Editing a minibinder against an Oribacterium HPr domain-containing protein

The target is an HPr domain-containing protein from Oribacterium, possibly just one domain of it: METLHVMIPNADSVNEFVEVTGDFNFDMDLCDGNRCVDAKSILGILYLGVGKVHELSVPEERLKFVEDKLSAFVVTE

The starting design is an 83-residue minibinder: SPKIRKEISKNLKLAAEVIEEEKDKFSEEERNILMFQFGALIMAKAGLPLSPEDEKRHKELAKNLPKKYIPVIMKFARKLYAQ

A model of the two together, with the target as the first chain:
């Protein structure tokens, strides 16, 4: 598993994020430290919070694919 | 903290208003579930922990969230995070 840093800027963007992750045929966790939620769960992501950088756990073989699909949310720093 | 308590009180009132606007779409039981979920978001935004029991319940509800709830959750979330 590899880590991709993402930031979802507001509540409306959570829908956009989940529309993308919901189409994936594999699951991922979105984490804020030790608190992790299903990256396909709108309610989970809202609970984690918006407007801050979170860690997306991605299978190594899918990292480039996920990075490309979620490019609008990826934080390089 | 008086500031955090005021924030929670304001957002609890907001949650109740959002649910009341949608009351004819949801049963009393469904509205209680929504109020619990909105409460969890309010606590998380305020930086306050849920009890272990409430954390477990939140995770269970989030896992199998009926799609009919999504529009009302988003309506509340927009207001909550707009401050």
């Amino acid at each position: 598993m590899e880590t991709l840093h993402v930031m979802i800027p507001n509540a409306d963007s959570v829908n956009e994020f989940v529309e993308v992750t919901g189409d994936f045929n594999f699951d991922m966790d979105l984490c804020d430290g030790n608190r992790c939620v299903d990256a396909k769960s709108i309610l989970g992501i809202l609970y984690l919070g918006v407007g801050k950088v979170h860690e997306l756990s991605v299978p190594e073989e899918r990292l480039k694919f996920v990075e490309d699909k979620l490019s609008a949310f990826v934080v390089t720093e | 903290s008086p500031k955090i308590r005021k924030e929670i009180s304001k957002n609890l009132k907001l949650a109740a208003e959002v649910i009341e606007e949608e009351k004819d779409k949801f049963s009393e039981e469904e509205r209680n579930i929504l109020m619990f979920q909105f409460g969890a978001l309010i606590m998380a935004k305020a930086g306050l922990p849920l009890s272990p029991e409430d954390e477990k319940r939140h995770k269970e509800l989030a896992k199998n969230l009926p799609k009919k709830y999504i529009p009302v959750i988003m309506k509340f979330a927009r207001k909550l995070y707009a401050q």

The site centres on a largely hydrophobic helical stretch of the target containing Ile42, Leu43, Leu46 and Tyr47, with Gly49 and Val50 in the following loop. Another target helix supplies Ala11, Asp12 and Asn15, and a nearby strand carries Arg35, Cys36 and Val37. The binder faces this surface with its second, third and fourth helices and their connecting loops.

All structures and binding outcomes here are computed predictions, not measurements. Each round edits the parent sequence, meaning the best design so far, and only edits that score above it are carried forward.

Q: In round 1, what happens when binder Ala40 changes to Gly?

A: The design scores below the parent sequence. Both residues only graze target Tyr47, so the contacts do not explain the drop. The position lies in helix 2, which flexible glycine may make less stable.

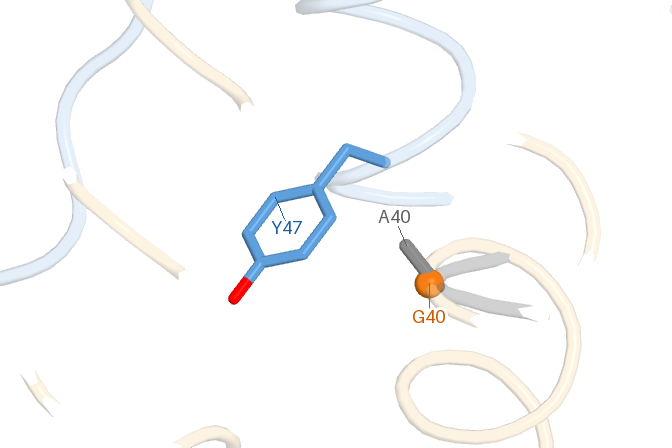
Binder Ala40 to Gly is shown beside target Tyr47, with the old side chain in gray, the new one in orange and target residues in blue. Dashes in these pictures mark polar contacts in a single prediction; the description keeps to bonds found in a majority of the models.

Q: Round 2 changes binder Arg78 to His in helix 4. How does it fare?

A: It scores far below the parent sequence. Arginine rests against target Asp12 and forms a salt bridge with it, whereas histidine offers a hydrogen bond. A shorter, mostly neutral side chain is probably a poor substitute opposite this negative charge.

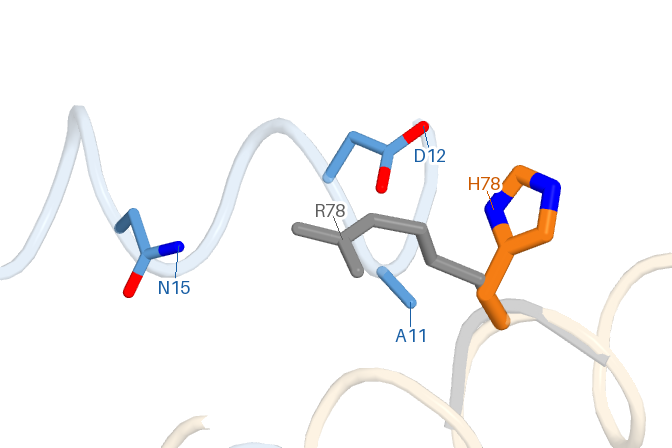
Binder Arg78 to His is shown with target Ala11, Asp12 and Asn15.

Q: What comes of round 3, with binder Leu41 to Ile and Leu65 to Pro?

A: The pair scores above the parent sequence, and both edits are kept. In helix 2, Ile41 retains leucine's contacts with target Leu46 and Tyr47 but gives up Leu43. In the loop, Pro65 touches target Leu43 as leucine does. Target Ile42 also trades binder Ile70 for Ile73 and Met74. A stiffer loop or a better hydrophobic fit could be responsible, but neither edit is tested alone.

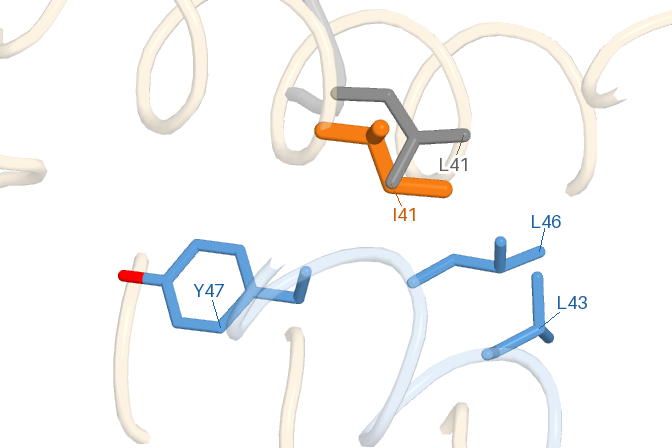
Binder Leu41 to Ile is shown with target Leu43, Leu46 and Tyr47.

Q: Round 4 combines binder Ala44 to Gln with His58 to Tyr. What is the result?

A: This combination scores below the parent sequence. Ala44 in helix 2 and His58 in helix 3 both lie against target Tyr47, while neither replacement holds a stable contact. The binder shifts, and its Ile41 loses target Tyr47 too. The larger side chains may not fit together around that ring.

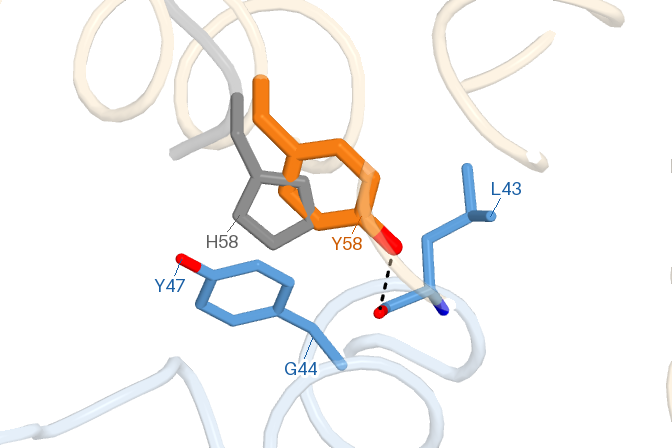
Binder His58 to Tyr is shown with target Leu43, Gly44 and Tyr47.

Q: How does binder Ile73 to Leu, in helix 4, do in round 5?

A: It lands far below the parent sequence. Isoleucine touches target Ile42 and Leu43, but leucine reaches only Leu43. Binder Pro65 and Met74 lose target Leu43 and Ile42 respectively, although binder Tyr81 gains target Gly49. The two side chains are isomers, so shape is the likely cause: isoleucine branches at the beta carbon, next to the backbone, and leucine one carbon further out.

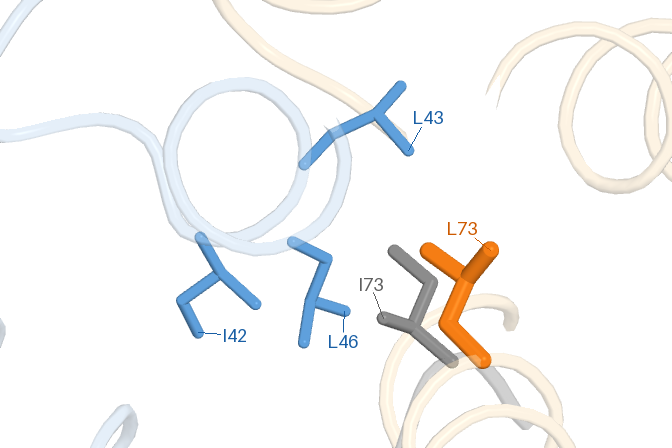
Binder Ile73 to Leu is shown with target Ile42, Leu43 and Leu46.

Q: In round 6, what does binder Leu50 to Trp do?

A: The variant scores below the parent sequence. From its loop, leucine nestles against target Tyr47, which tryptophan only brushes. The bulky ring seems unable to take up the same space, and a new hydrogen bond from binder Lys59 to the backbone of target Cys36 does not make up the difference.

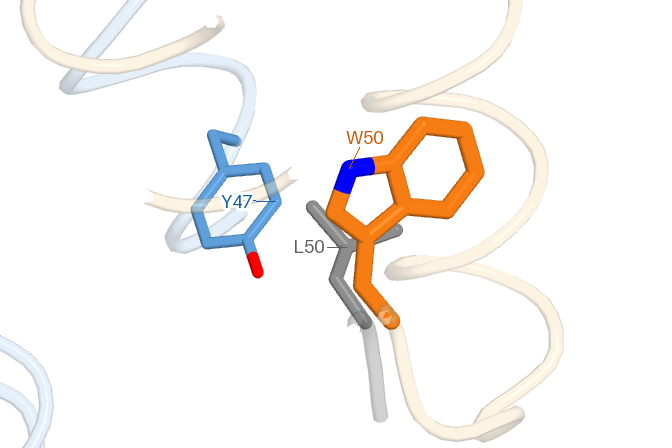
Binder Leu50 to Trp is shown with target Tyr47.

Q: Round 7 pairs binder His58 to Thr with Ile73 to Met. Where does that land?

A: It scores far below the parent sequence. Threonine hardly reaches target Tyr47, histidine's partner, and methionine keeps target Leu43 but not Ile42. Binder Ile41 also loses target Tyr47, while binder Ile70 replaces Met74 against target Ile42. Packing appears to suffer in both areas, and the cost cannot be divided between the edits.

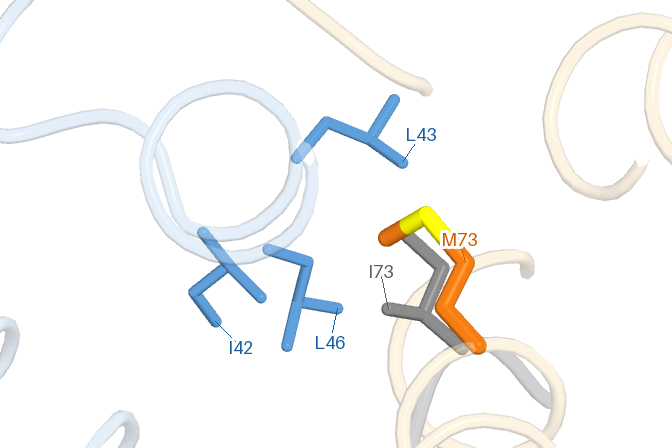
Binder Ile73 to Met is shown with target Ile42, Leu43 and Leu46.

Q: What follows from binder Ala44 to Tyr in round 8?

A: The design falls below the parent sequence. Tyrosine keeps alanine's contact with target Tyr47, adds target Arg35 and Leu48, and hydrogen bonds to target Asp32. Binder Glu55 also gains a salt bridge to target Arg35. However, binder Ile73 and Met74 both lose target Ile42, so making room for the ring may disturb the fit elsewhere. Extra contacts need not mean stronger predicted binding.

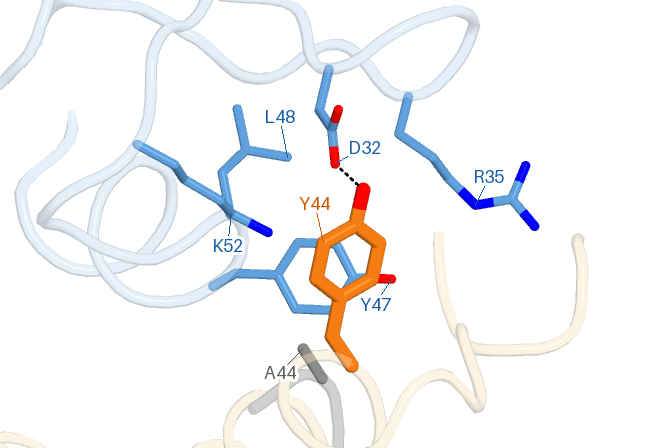
Binder Ala44 to Tyr is shown with target Asp32, Arg35, Tyr47, Leu48 and Lys52.

Q: Round 9 changes binder Ile73 to Val. How does it compare?

A: It scores about level with the parent sequence, which keeps Ile73. Valine touches target Ile42 and Leu43 just as isoleucine does. Both are beta-branched, so alongside the leucine result this suggests that branching matters more here than exact size.

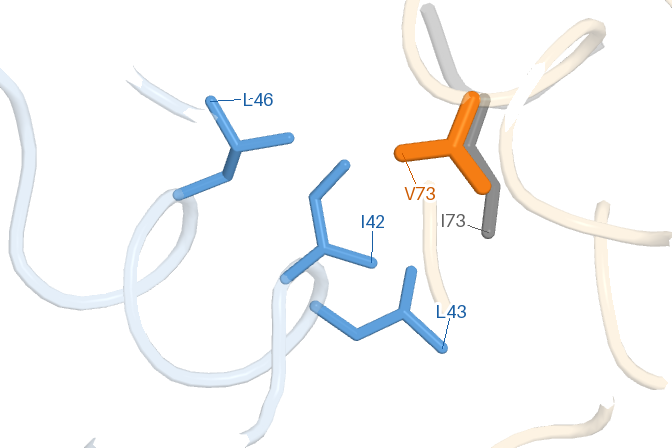
Binder Ile73 to Val is shown with target Ile42, Leu43 and Leu46.

Q: What is the effect of binder Met74 to Asn in round 10?

A: The edit scores below the parent sequence. Methionine extends from helix 4 to target Asn15 and Ile42. Asparagine finds no lasting partner, and the binder adopts a different pose. A long, nonpolar side chain may help to seat this helix.

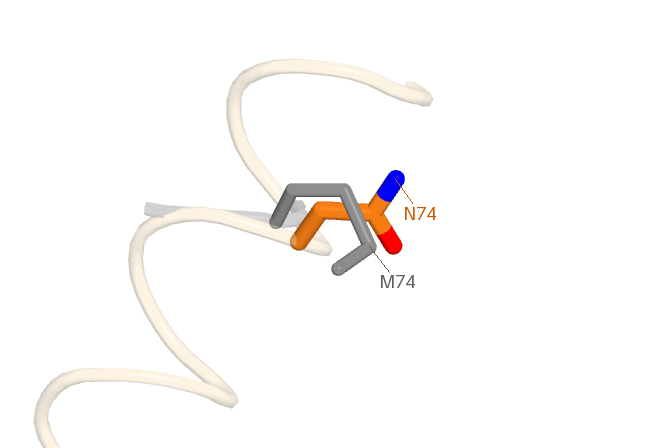
Binder Met74 to Asn is shown with the old binder laid onto the new pose, with no target residue close enough to draw.

Q: In round 11, binder Ala77 changes to Leu. What happens?

A: The result is far below the parent sequence. Alanine in helix 4 sits directly against target Leu46, and with leucine the binder cannot be placed reliably. That leaves no new contacts to interpret, but the space plausibly admits little more than a methyl group.

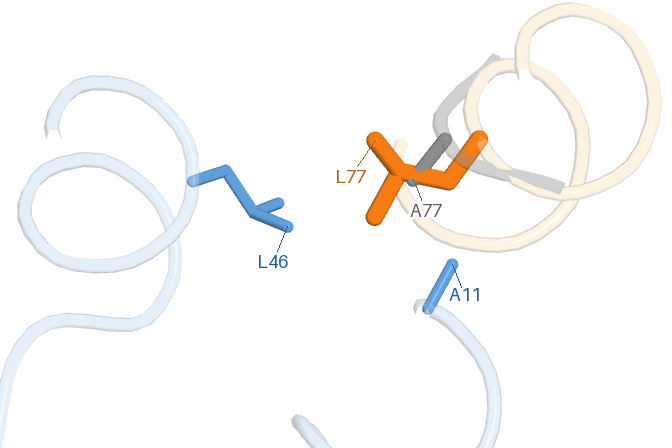
Binder Ala77 to Leu is shown with target Ala11 and Leu46.

Q: How do binder His58 to Val and Ile73 to Phe fare in round 12?

A: Together they score below the parent sequence. Valine preserves the contact with target Tyr47, while phenylalanine keeps target Leu43 and swaps Ile42 for Leu46. Binder Gln37 loses target Leu43 and binder Met74 loses target Ile42, though binder Lys59 bonds to the target Cys36 backbone. The ring may unsettle its neighbours, but valine could contribute too.

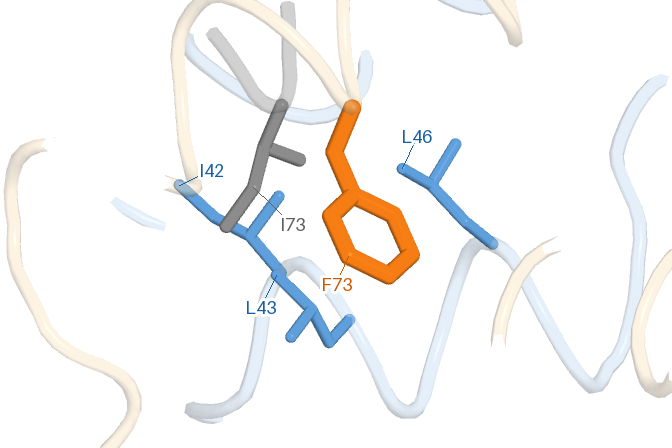
Binder Ile73 to Phe is shown with target Ile42, Leu43 and Leu46.

Q: Round 13 joins binder Leu50 to Val with Ile73 to Phe. What is the outcome?

A: This pair also scores below the parent sequence. Phenylalanine retains target Ile42 and Leu43 here, but the shorter valine only skims target Tyr47. Target Leu43 exchanges binder Pro65 for Phe38 and Ile41, and binder Glu55 gains a salt bridge to target Arg35. Thinner packing on Tyr47 would echo round 6, although either edit could be responsible.

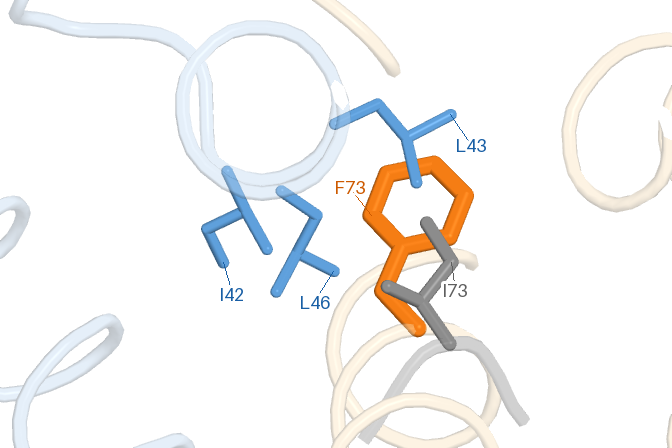
Binder Ile73 to Phe is shown beside target Ile42, Leu43 and Leu46.

Q: What does binder His58 to Leu do in round 14?

A: It scores above the parent sequence and is carried forward. Histidine contacts target Tyr47, whereas leucine spans both Leu43 and Tyr47, probably a better match for that hydrophobic surface. Binder Lys59 gains a hydrogen bond to the target Cys36 backbone. Meanwhile, binder Pro65 loses target Leu43, and binder Ile73 loses target Ile42 and Leu43. Those contacts are evidently dispensable here, so the preference at position 73 may partly reflect packing within the binder.

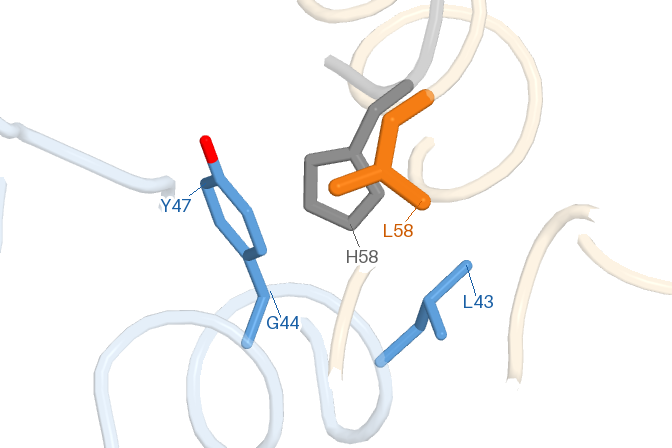
Binder His58 to Leu is shown with target Leu43, Gly44 and Tyr47.

Q: Round 15 changes binder Tyr81 to Trp in helix 4. How does it do?

A: The design scores above the parent sequence and replaces it. Tyrosine touches target Val50 and hydrogen bonds to the backbone of target Leu46. Tryptophan gives up that bond and lies across target Leu46, Gly49 and Val50. Its broader ring appears to outweigh both the missing bond and a lost contact between binder Ile41 and target Tyr47.

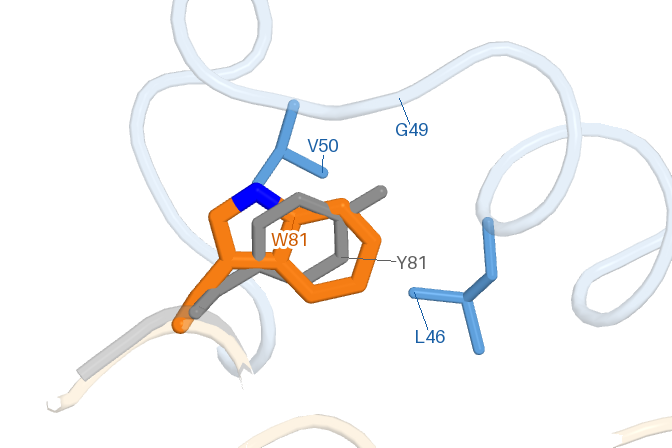
Binder Tyr81 to Trp is shown with target Leu46, Gly49 and Val50.

Q: What comes of binder Ile41 to Tyr and Leu48 to Gln in round 16?

A: They score far below the parent sequence. Tyrosine keeps target Leu46 and adds Tyr47, while glutamine in the binder's loop loses leucine's faint contact with target Arg35. Target Leu43 trades binder Gln37 and Leu58 for Pro65 and Ile73, and binder Ala40 loses target Tyr47. Tyrosine may crowd the centre of the interface, though the loop edit cannot be ruled out.

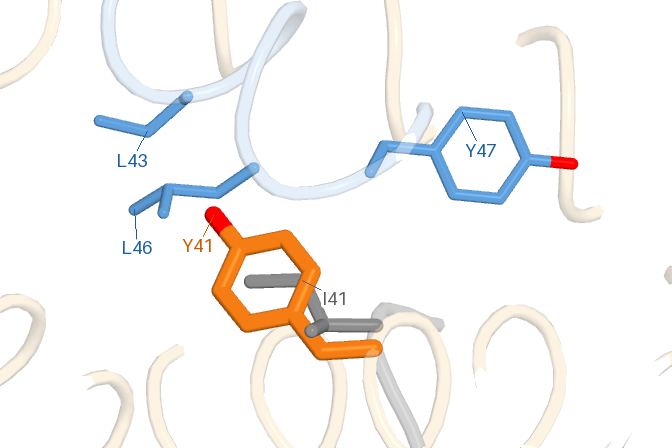
Binder Ile41 to Tyr is shown with target Leu43, Leu46 and Tyr47.

Q: Round 17 combines binder Ala44 to Ser with Lys59 to Leu. How does it compare?

A: It scores above the parent sequence, and both edits stay. Serine keeps alanine's contact with target Tyr47 and adds hydrogen bonds to that residue's backbone and to target Arg35. In helix 3, Leu59 loses lysine's bond to the target Cys36 backbone and only lightly meets Cys36 and Val37. A small hydroxyl group plausibly suits this polar edge of the site, but the gain belongs to the pair.

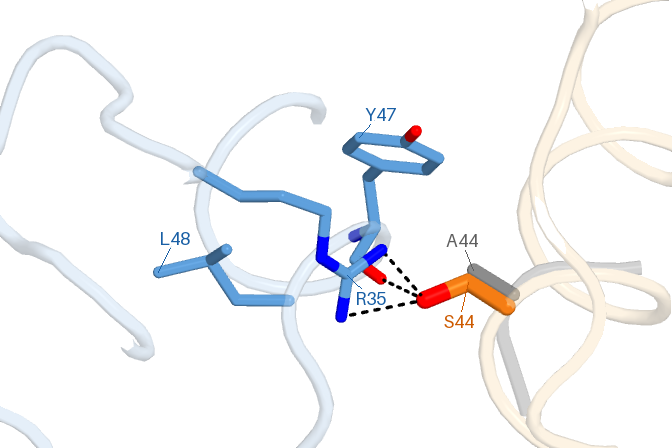
Binder Ala44 to Ser is shown with target Arg35, Tyr47 and Leu48.

The best design overall carries Leu41 to Ile, Ala44 to Ser, His58 to Leu, Lys59 to Leu, Leu65 to Pro and Tyr81 to Trp. It scores far above the start, and its interface is predicted with confidence.

Its sequence is: SPKIRKEISKNLKLAAEVIEEEKDKFSEEERNILMFQFGAIIMSKAGLPLSPEDEKRLLELAKNPPKKYIPVIMKFARKLWAQ

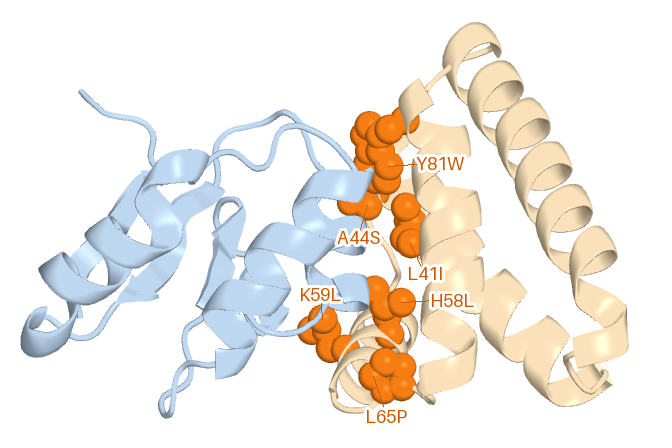
The whole final complex is shown with the target in pale blue, the binder in pale orange and the side chains that differ from the start as orange spheres.

For this target, the predictions favor close hydrophobic packing around its Leu43, Leu46 and Tyr47. On the binder, that means leucine at 58 to bridge target Leu43 and Tyr47, leucine at 50 against Tyr47, and a broad tryptophan at 81 over target Leu46, Gly49 and Val50. Small binder residues suit the close approaches: alanine at 40 and 77, and alanine or serine at 44. Binder Ile41, Ser44, Leu59 and Pro65 are supported only as parts of paired edits.

Around that core, the predictions favor binder Arg78 for its salt bridge to target Asp12, a long nonpolar Met74 beside target Ala11 and Asn15, and beta-branched isoleucine or valine at 73. Binder Gln37 and Ala62 also cover target Leu43, and binder Glu55 hydrogen bonds to target Tyr47, though no edit tests these positions.

The clearest binder edits to avoid are Arg78 to His, Ala77 to Leu and Ile73 to Leu. Glycine at 40, asparagine at 74 and large rings at 44 or 50 also weaken predicted binding, and rings at 41 or 73 appear only in pairs that score below the parent sequence. The predictions favor a side chain that fits its place without displacing its neighbours over one that simply touches more of the target.